The target was a Sel1 repeat family protein from an unclassified Acinetobacter, possibly a single domain of it. Its site was a largely helical surface, with acidic and basic side chains set among nonpolar ones. The binder was a 115-residue nanobody, numbered sequentially rather than by an antibody scheme.

Target sequence: MNFRLYFLPLVIVFFLSSCSSSSSEPLILSEQQEKNILNEYKGLLEKKKYEKAYKKLLTLENVNNISSYAKNELGNFYENGIYVDKNLDSALKYYAEAGNENYIPAIYNVGRVRLEQGYYTEAASIFKEIENRFLS

Starting nanobody: QVQLQESGGGLVQAGGSLRLSCAVSGIRPYLATMYWYRQAPGKQRELVAIIDVTGSTKYADSAKGRFTISRDNTKNTVYLQMDNLKPEDTAVYYCNAEYNRRHYWGQGTQVTVSS

Co-folded model of the target and the binder:
């Protein structure tokens, strides 16, 4: 059976189209939608529904106006072992992602975790870097 | 506009030491995974050292025990301390930052180790 005469162009086009993006795109929310989502999350925390709160945060990582907050909260779950096993490496990775979005509380949290791990000079330099930026 | 600029390369006798510096702008290096790579003439670029956001370090077998990656967060600078240098360490050394799943490269600094 000779499929090359009919399918070669389609196979080439099909393979080329399969190289298109599969990336997650940020969502943009209204101010009211953001408030409602944050209140829902905080309500889950108050009721100690930590699994639901954690899974909620995972859905919020790509929500543009909430991404940094959600990543910082995920860092807190790992730092304190809330629902997940305590893991300072995972906490640092989440805090760093939020810090790369200029979420200053997460940058302080990186410094705190380094301090907790006994890396006092590195922690001090992080706090000093933030202080220098603030005072300038 | 992440920018990386290596310095500190040069000519050194075997057994000697050099410290490479990577000046970083546009990101905080302690919030990224930072790499040193090298490329000798006629060879592929190879990993030398890693420091991640946790401060954890990893080294290629050829670098273990002789090279140390570190960072100074007040200067936004990453270092590669290279001790007991050997002629086979002769290469262009590149700094790399991994930020938001992208890799950013410096232009490289030449290290030449004479016998």
């Amino acid at each position: 059976m000779n499929f090359r005469l009919y399918f070669l162009p389609l196979v080439i086009v099909f393979f080329l189209s399969s190289c298109s993006s599969s990336s997650s795109e940020p969502l943009i929310l209204s101010e009211q939608q953001e408030k409602n989502i944050l209140n829902e999350y905080k309500g889950l925390l108050e009721k100690k529904k930590y699994e639901k709160a954690y899974k909620k945060l995972l859905t919020l990582e790509n929500v543009n106006n909430i991404s940094s907050y959600a990543k910082n909260e995920l860092g807190n779950f790992y730092e304190n072992g809330i629902y997940v096993d305590k893991n300072l490496d995972s906490a640092l990775k989440y805090y760093a992602e939020a810090g790369n979005e200029n979420y200053i509380p997460a940058i302080y949290n990186v410094g705190r975790v380094r301090l907790e791990q006994g890396y006092y000079t590195e922690a001090a330099s992080i706090f000093k870097e933030i202080e220098n930026r603030f005072l300038s | 506009q992440v920018q990386l600029q290596e310095s500190g390369g040069g000519l050194v006798q075997a057994g000697g030491s050099l410290r490479l510096s990577c000046a970083v702008s546009g990101i905080r290096p302690y919030l990224a995974t930072m790499y040193w790579y090298r490329q000798a003439p006629g060879k592929q670029r190879e990993l030398v050292a890693i420091i991640d956001v946790t401060g954890s370090t990893k080294y290629a077998d050829s670098a273990k025990g002789r090279f140390t990656i570190s960072r100074d967060n007040t200067k936004n600078t990453v270092y590669l301390q290279m001790d007991n240098l050997k002629p086979e360490d002769t290469a262009v050394y590149y700094c790399n930052a991994e930020y938001n799943r992208r890799h950013y490269w410096g232009q490289g600094t030449q290290v030449t180790v004479s016998s």

All structures and outcomes here were computed predictions, untested by experiment.

In trial 1, Y30H + L31M + Y99F was predicted to diminish binding greatly. In CDR1, Tyr30 had rested on the target's Val110 and Ile126 and hydrogen-bonded to Glu129, while Leu31 lay against Ala96, Gly99 and Ile107. Tyr99 of CDR3 had touched the target's Asn100. The variant had no reliable placement, and no single mutation could be blamed.

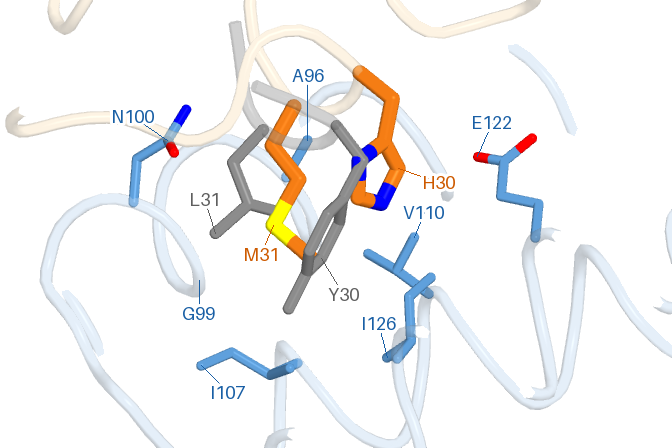
L31M and Y30H near target Ala96, Ile107 and Ile126, with old side chains gray, new ones orange and target residues blue. These views use one predicted model apiece and draw its polar contacts as dashes; the discussion ignores those that don't recur across predictions.

Trial 2, R28H + Y30K + Y99H, was expected to reduce affinity sharply, leaving the complex uncertain. Arg28 of CDR1 had lain along the target's Ile107 and formed a salt bridge with Glu129. A shorter, mostly neutral histidine would struggle to keep that bridge, and lysine at 30 offered no ring for the nonpolar patch.

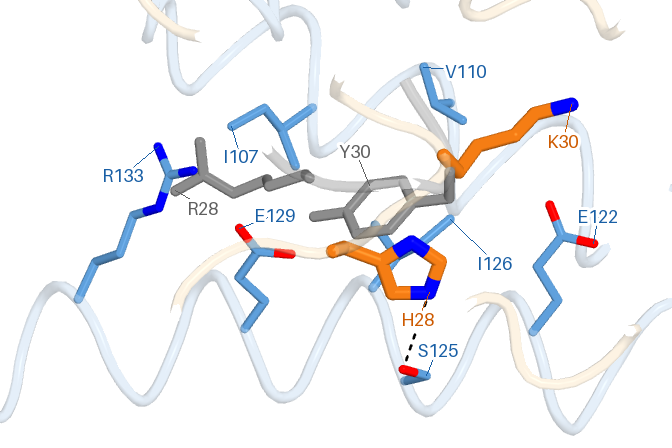
R28H and Y30K beside target Ile107, Ile126 and Glu129.

R28A alone, in trial 3, was predicted to diminish binding severely, and no dependable binding mode emerged. Alanine removed a positive charge close to the target's Arg133, but also the salt bridge and the long chain that had covered Ile107 and Glu129. Those losses presumably outweighed any relief from repulsion.

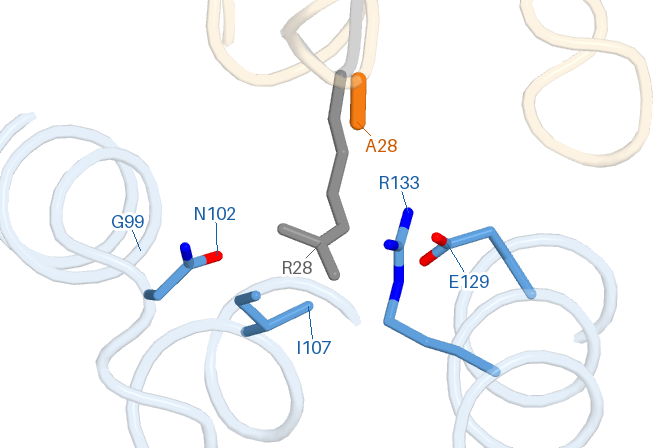
R28A, overlaid on the working design's pose, near target Ile107, Glu129 and Arg133.

For Y30K + L31N + T54F, trial 4, affinity was expected to fall steeply. Polar side chains replaced the CDR1 pair facing nonpolar target residues. In CDR2, a bulky ring replaced Thr54, which had sat against the target's Asp89 and Lys93. Lost packing or crowding could each have explained the failure to dock convincingly.

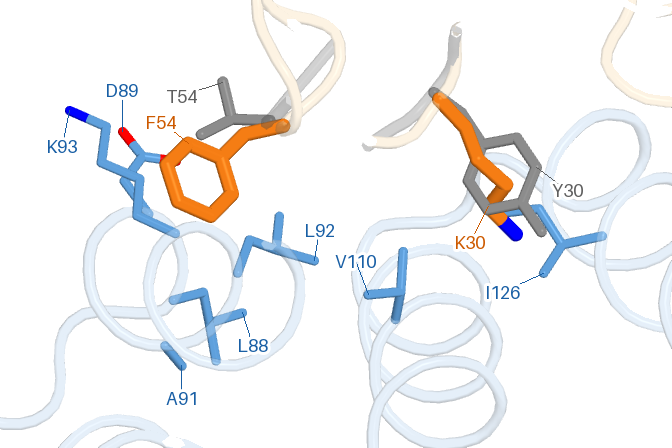
T54F and Y30K, overlaid on the working design's pose, near target Asp89, Lys93 and Ile126.

Trial 5 introduced G55N, which was predicted to boost binding. Gly55 of CDR2 had made no lasting contact, whereas asparagine leaned on the target's loop residue Tyr119 and hydrogen-bonded to Glu122. Its amide, able to lie against a ring and donate to a carboxylate, apparently put an unused position to work. This variant became the working design.

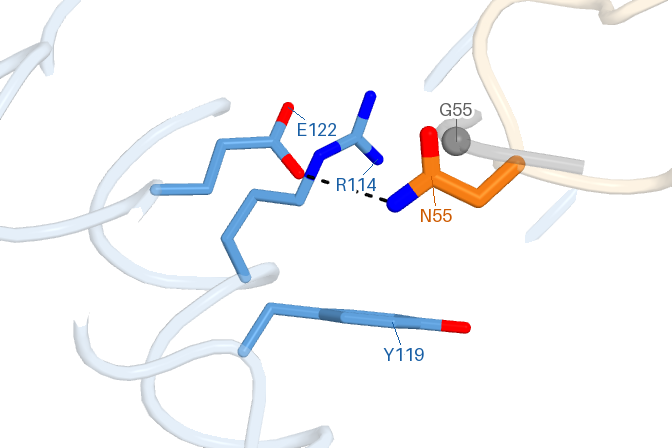
G55N beside target Arg114, Tyr119 and Glu122.

In trial 6, R28L + Y99S + R101K was expected to enhance affinity. Leu28 still pressed against the target's Glu129, giving up the salt bridge, the Ile107 contact and a hydrogen bond to Asn102, but removing the charge beside Arg133. Ser99 hydrogen-bonded to the target's Asn100 without the tyrosine's packing. In CDR3, Lys101 did not keep Arg101's salt bridge to target Glu97.

Elsewhere, the binder's Asn100 gained a hydrogen bond to the Glu97 backbone. Framework Arg71 formed a salt bridge with target Glu122, against which the binder's Asn73 no longer packed. Credit could not be divided among the mutations, but arginine was evidently dispensable at 28 in this setting, perhaps because leucine retained bulk that alanine lacked. All three were carried into the working design.

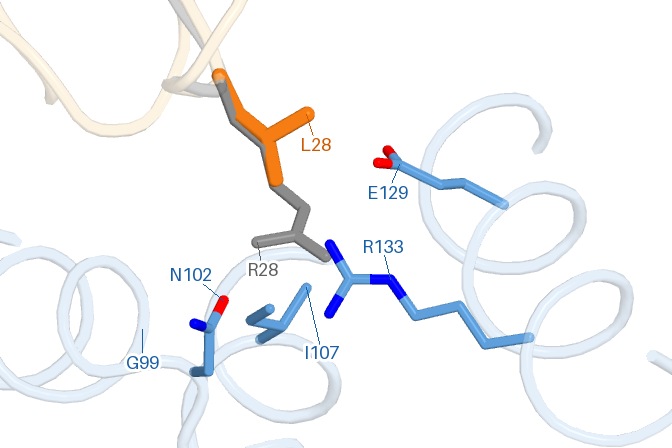
R28L near target Asn102, Ile107, Glu129 and Arg133.

A large predicted loss of binding followed L28P + Y30N + L31S in trial 7, with no trustworthy pose. Leu31 had by then been touching the target's Val110 as well as Ala96, Gly99 and Ile107, and Tyr30 lay on Ile126. Small polar residues would cover this surface poorly, and proline may have reshaped CDR1.

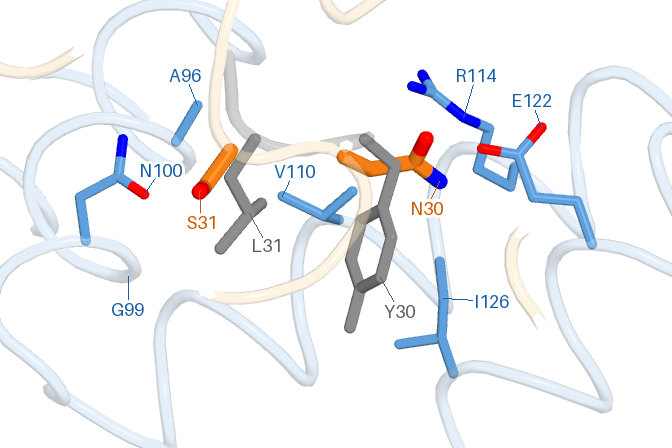
L31S and Y30N, overlaid on the working design's pose, near target Ala96, Val110 and Ile126.

Trial 8 tested T54E, which was expected to reduce affinity drastically. In the working design, Thr54 nestled against the target's Asp89 and Leu92. The variant could not be placed with confidence, plausibly because glutamate brought a longer, negatively charged side chain up to an aspartate and a nonpolar neighbor.

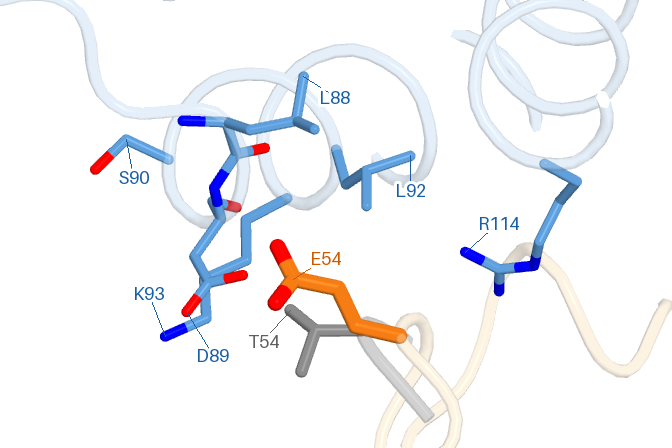
T54E, overlaid on the working design's pose, near target Asp89, Leu92 and Lys93.

L28A + L31F + T54V, in trial 9, was predicted to diminish binding greatly and gave no settled complex. Alanine shortened the side chain on the target's Glu129, phenylalanine enlarged the one over Ala96 and Gly99, and valine removed the hydroxyl near Asp89. Nonpolar character alone was not enough, which suggested that shape mattered too.

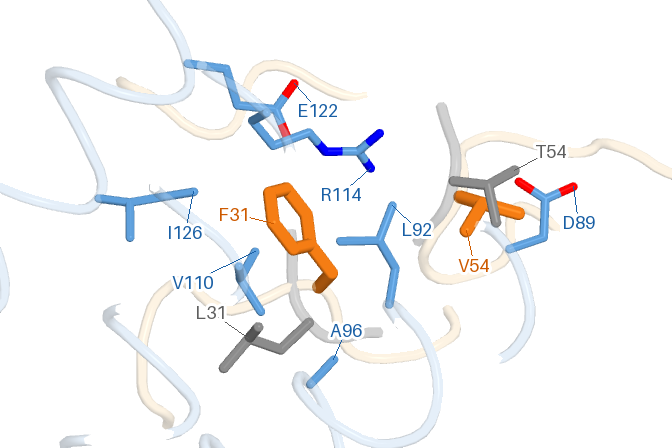
L31F and T54V near target Asp89, Leu92, Ala96 and Val110.

With L28F + Y30T + T54P in trial 10, expected affinity dropped heavily, and the binder's position was unresolved. Threonine was probably too short to span the target's Ile126 and Glu129 as Tyr30 had. A ring at 28 or a proline constraining CDR2 might also have contributed.

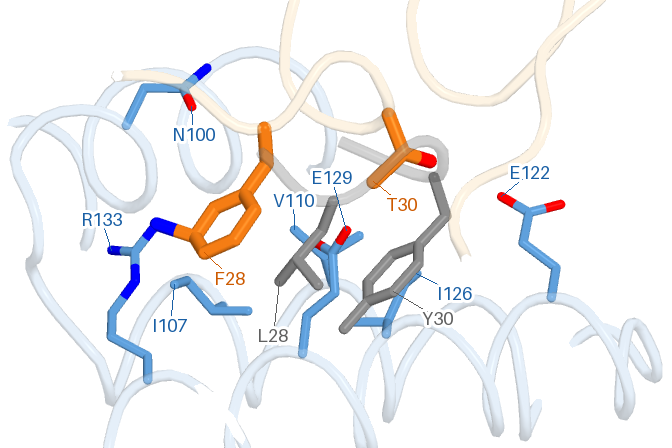
L28F and Y30T near target Ile107, Ile126, Glu129 and Arg133.

The N55T mutation of trial 11 was predicted to diminish binding. Threonine only grazed the target's Arg114, Tyr119 and Glu122, where asparagine had packed and hydrogen-bonded. The bond from the binder's Tyr30 to Glu129 disappeared as well. Position 55 seemed to need the reach of the amide, beyond simple polarity, so Asn55 stayed.

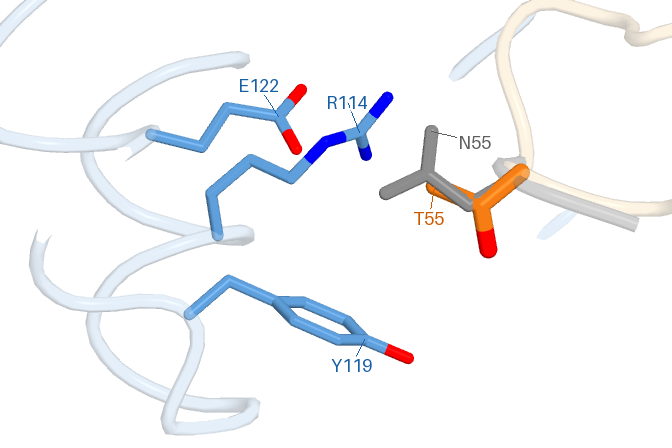
N55T beside target Arg114, Tyr119 and Glu122.

Trial 12, L31W + T54Y + N100H, was expected to reduce affinity substantially. Large rings replaced Leu31 and Thr54, both of which had sat directly against target helices, and histidine replaced the asparagine bonded to the backbone of target Glu97. Crowding was a reasonable guess, though no credible pose was available to show it.

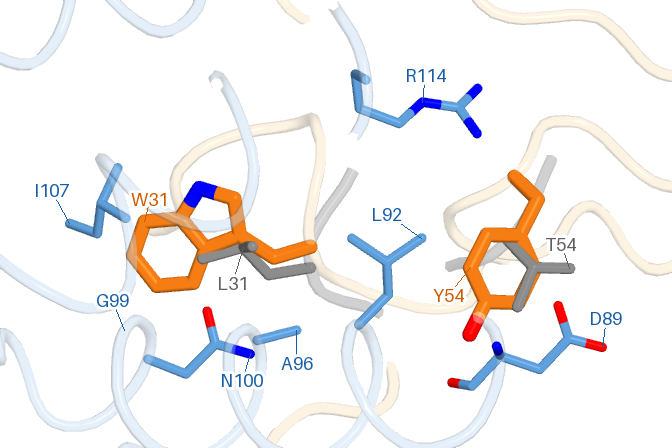
L31W and T54Y near target Asp89, Leu92, Ala96 and Ile107.

Binding was predicted to diminish sharply with L31Y + N55H + N100R in trial 13, and the docking was indeterminate. Tyrosine brought bulk and a hydroxyl to Leu31's nonpolar seat. The other mutations removed the amides that had bonded to the target's Glu122 and Glu97, so any of the three could have been costly.

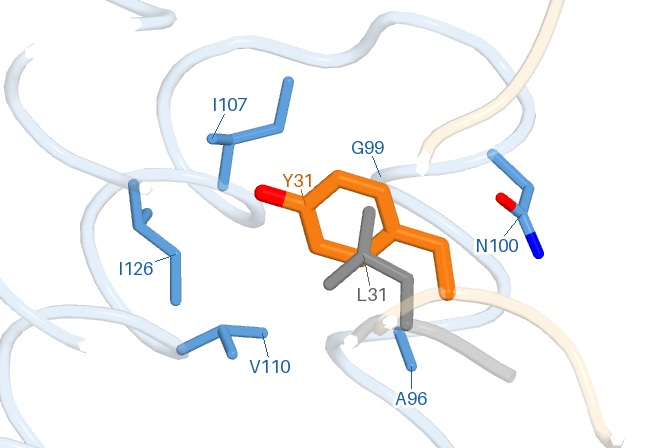
L31Y near target Ala96, Gly99, Ile107 and Val110.

In trial 14, T54A was expected to reduce affinity. Alanine still touched the target's Asp89 but no longer Leu92. The binder's Val53 took up contact with Leu92, and Leu31 with the target's Asn100, yet the Tyr30 hydrogen bond to Glu129 and the Arg71 salt bridge to Glu122 were lost. Threonine may therefore have helped seat the wider interface, and it was retained.

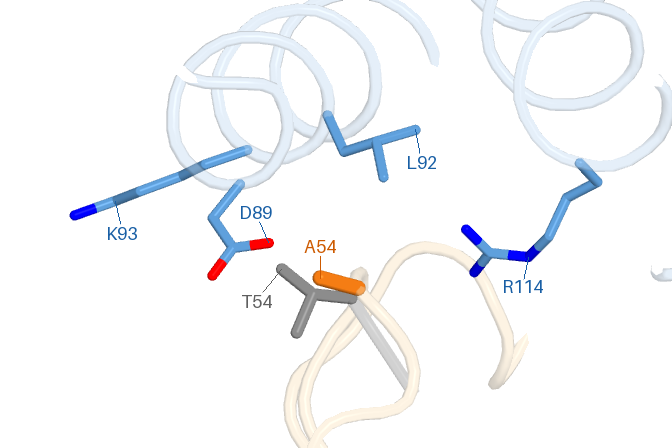
T54A near target Asp89, Leu92, Lys93 and Arg114.

Trial 15 combined T54A + E98Q + N100Q and was predicted to diminish binding greatly. Ala54 again left the target's Leu92 to Val53. In CDR3, neither Glu98 nor Gln98 held a steady contact, while Gln100 exchanged the Glu97 backbone bond for packing on that residue and a hydrogen bond to target Glu101. The decline exceeded that of T54A alone, implicating one or both CDR3 mutations, although the contacts did not explain its size.

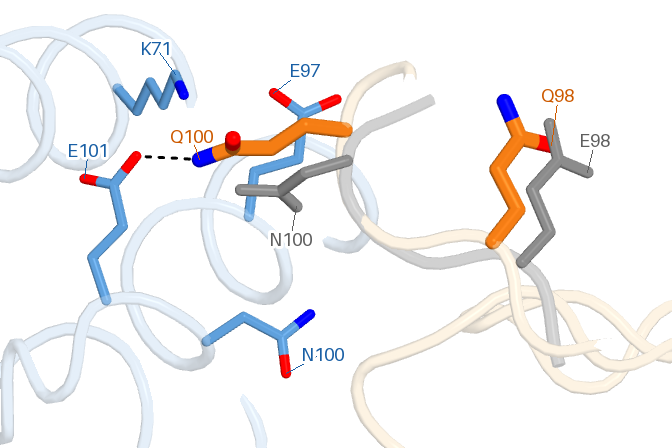
N100Q and E98Q near target Lys71, Glu97, Asn100 and Glu101.

The best design overall was that of trial 6, carrying R28L + G55N + Y99S + R101K. It was predicted to bind far better than the starting nanobody, with moderate confidence in its interface.

Final nanobody: QVQLQESGGGLVQAGGSLRLSCAVSGILPYLATMYWYRQAPGKQRELVAIIDVTNSTKYADSAKGRFTISRDNTKNTVYLQMDNLKPEDTAVYYCNAESNKRHYWGQGTQVTVSS

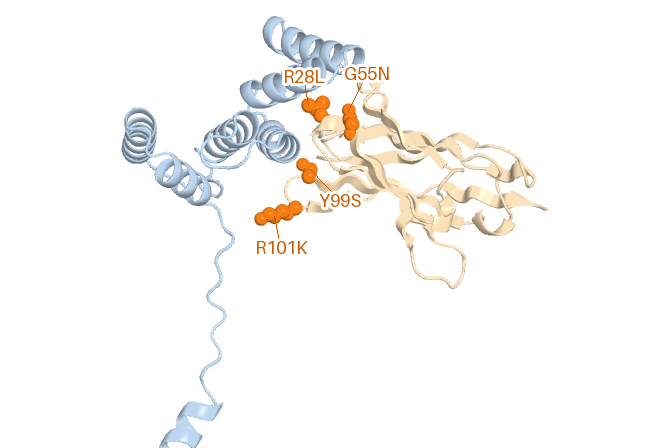
The whole final complex, with the target pale blue, the binder pale orange and side chains differing from the start as orange spheres.

For this target, the predictions favored a CDR1 with leucine at 31 on the target's Ala96, Gly99, Ile107 and Val110, and tyrosine at 30 joining Ile126 to Glu129, although neither was mutated alone. Position 28 appeared to need some bulk against Glu129, but not necessarily a charge.

In CDR2, they favored Val53 against the target's Lys93 and Ala96, a compact threonine at 54 between Asp89 and Leu92, and asparagine at 55 reaching Tyr119 and Glu122. Framework Arg71 and Asn73 also engaged Glu122. In CDR3, small polar residues at 99 and 100 supplied hydrogen bonds to the target's Asn100 and the Glu97 backbone.

The clearest things to avoid were glutamate at 54, alanine at 28 or 54, and threonine or glycine at 55. Large rings at 31 or 54 and replacements of Tyr30 were also disfavored, though only on the evidence of combined mutations.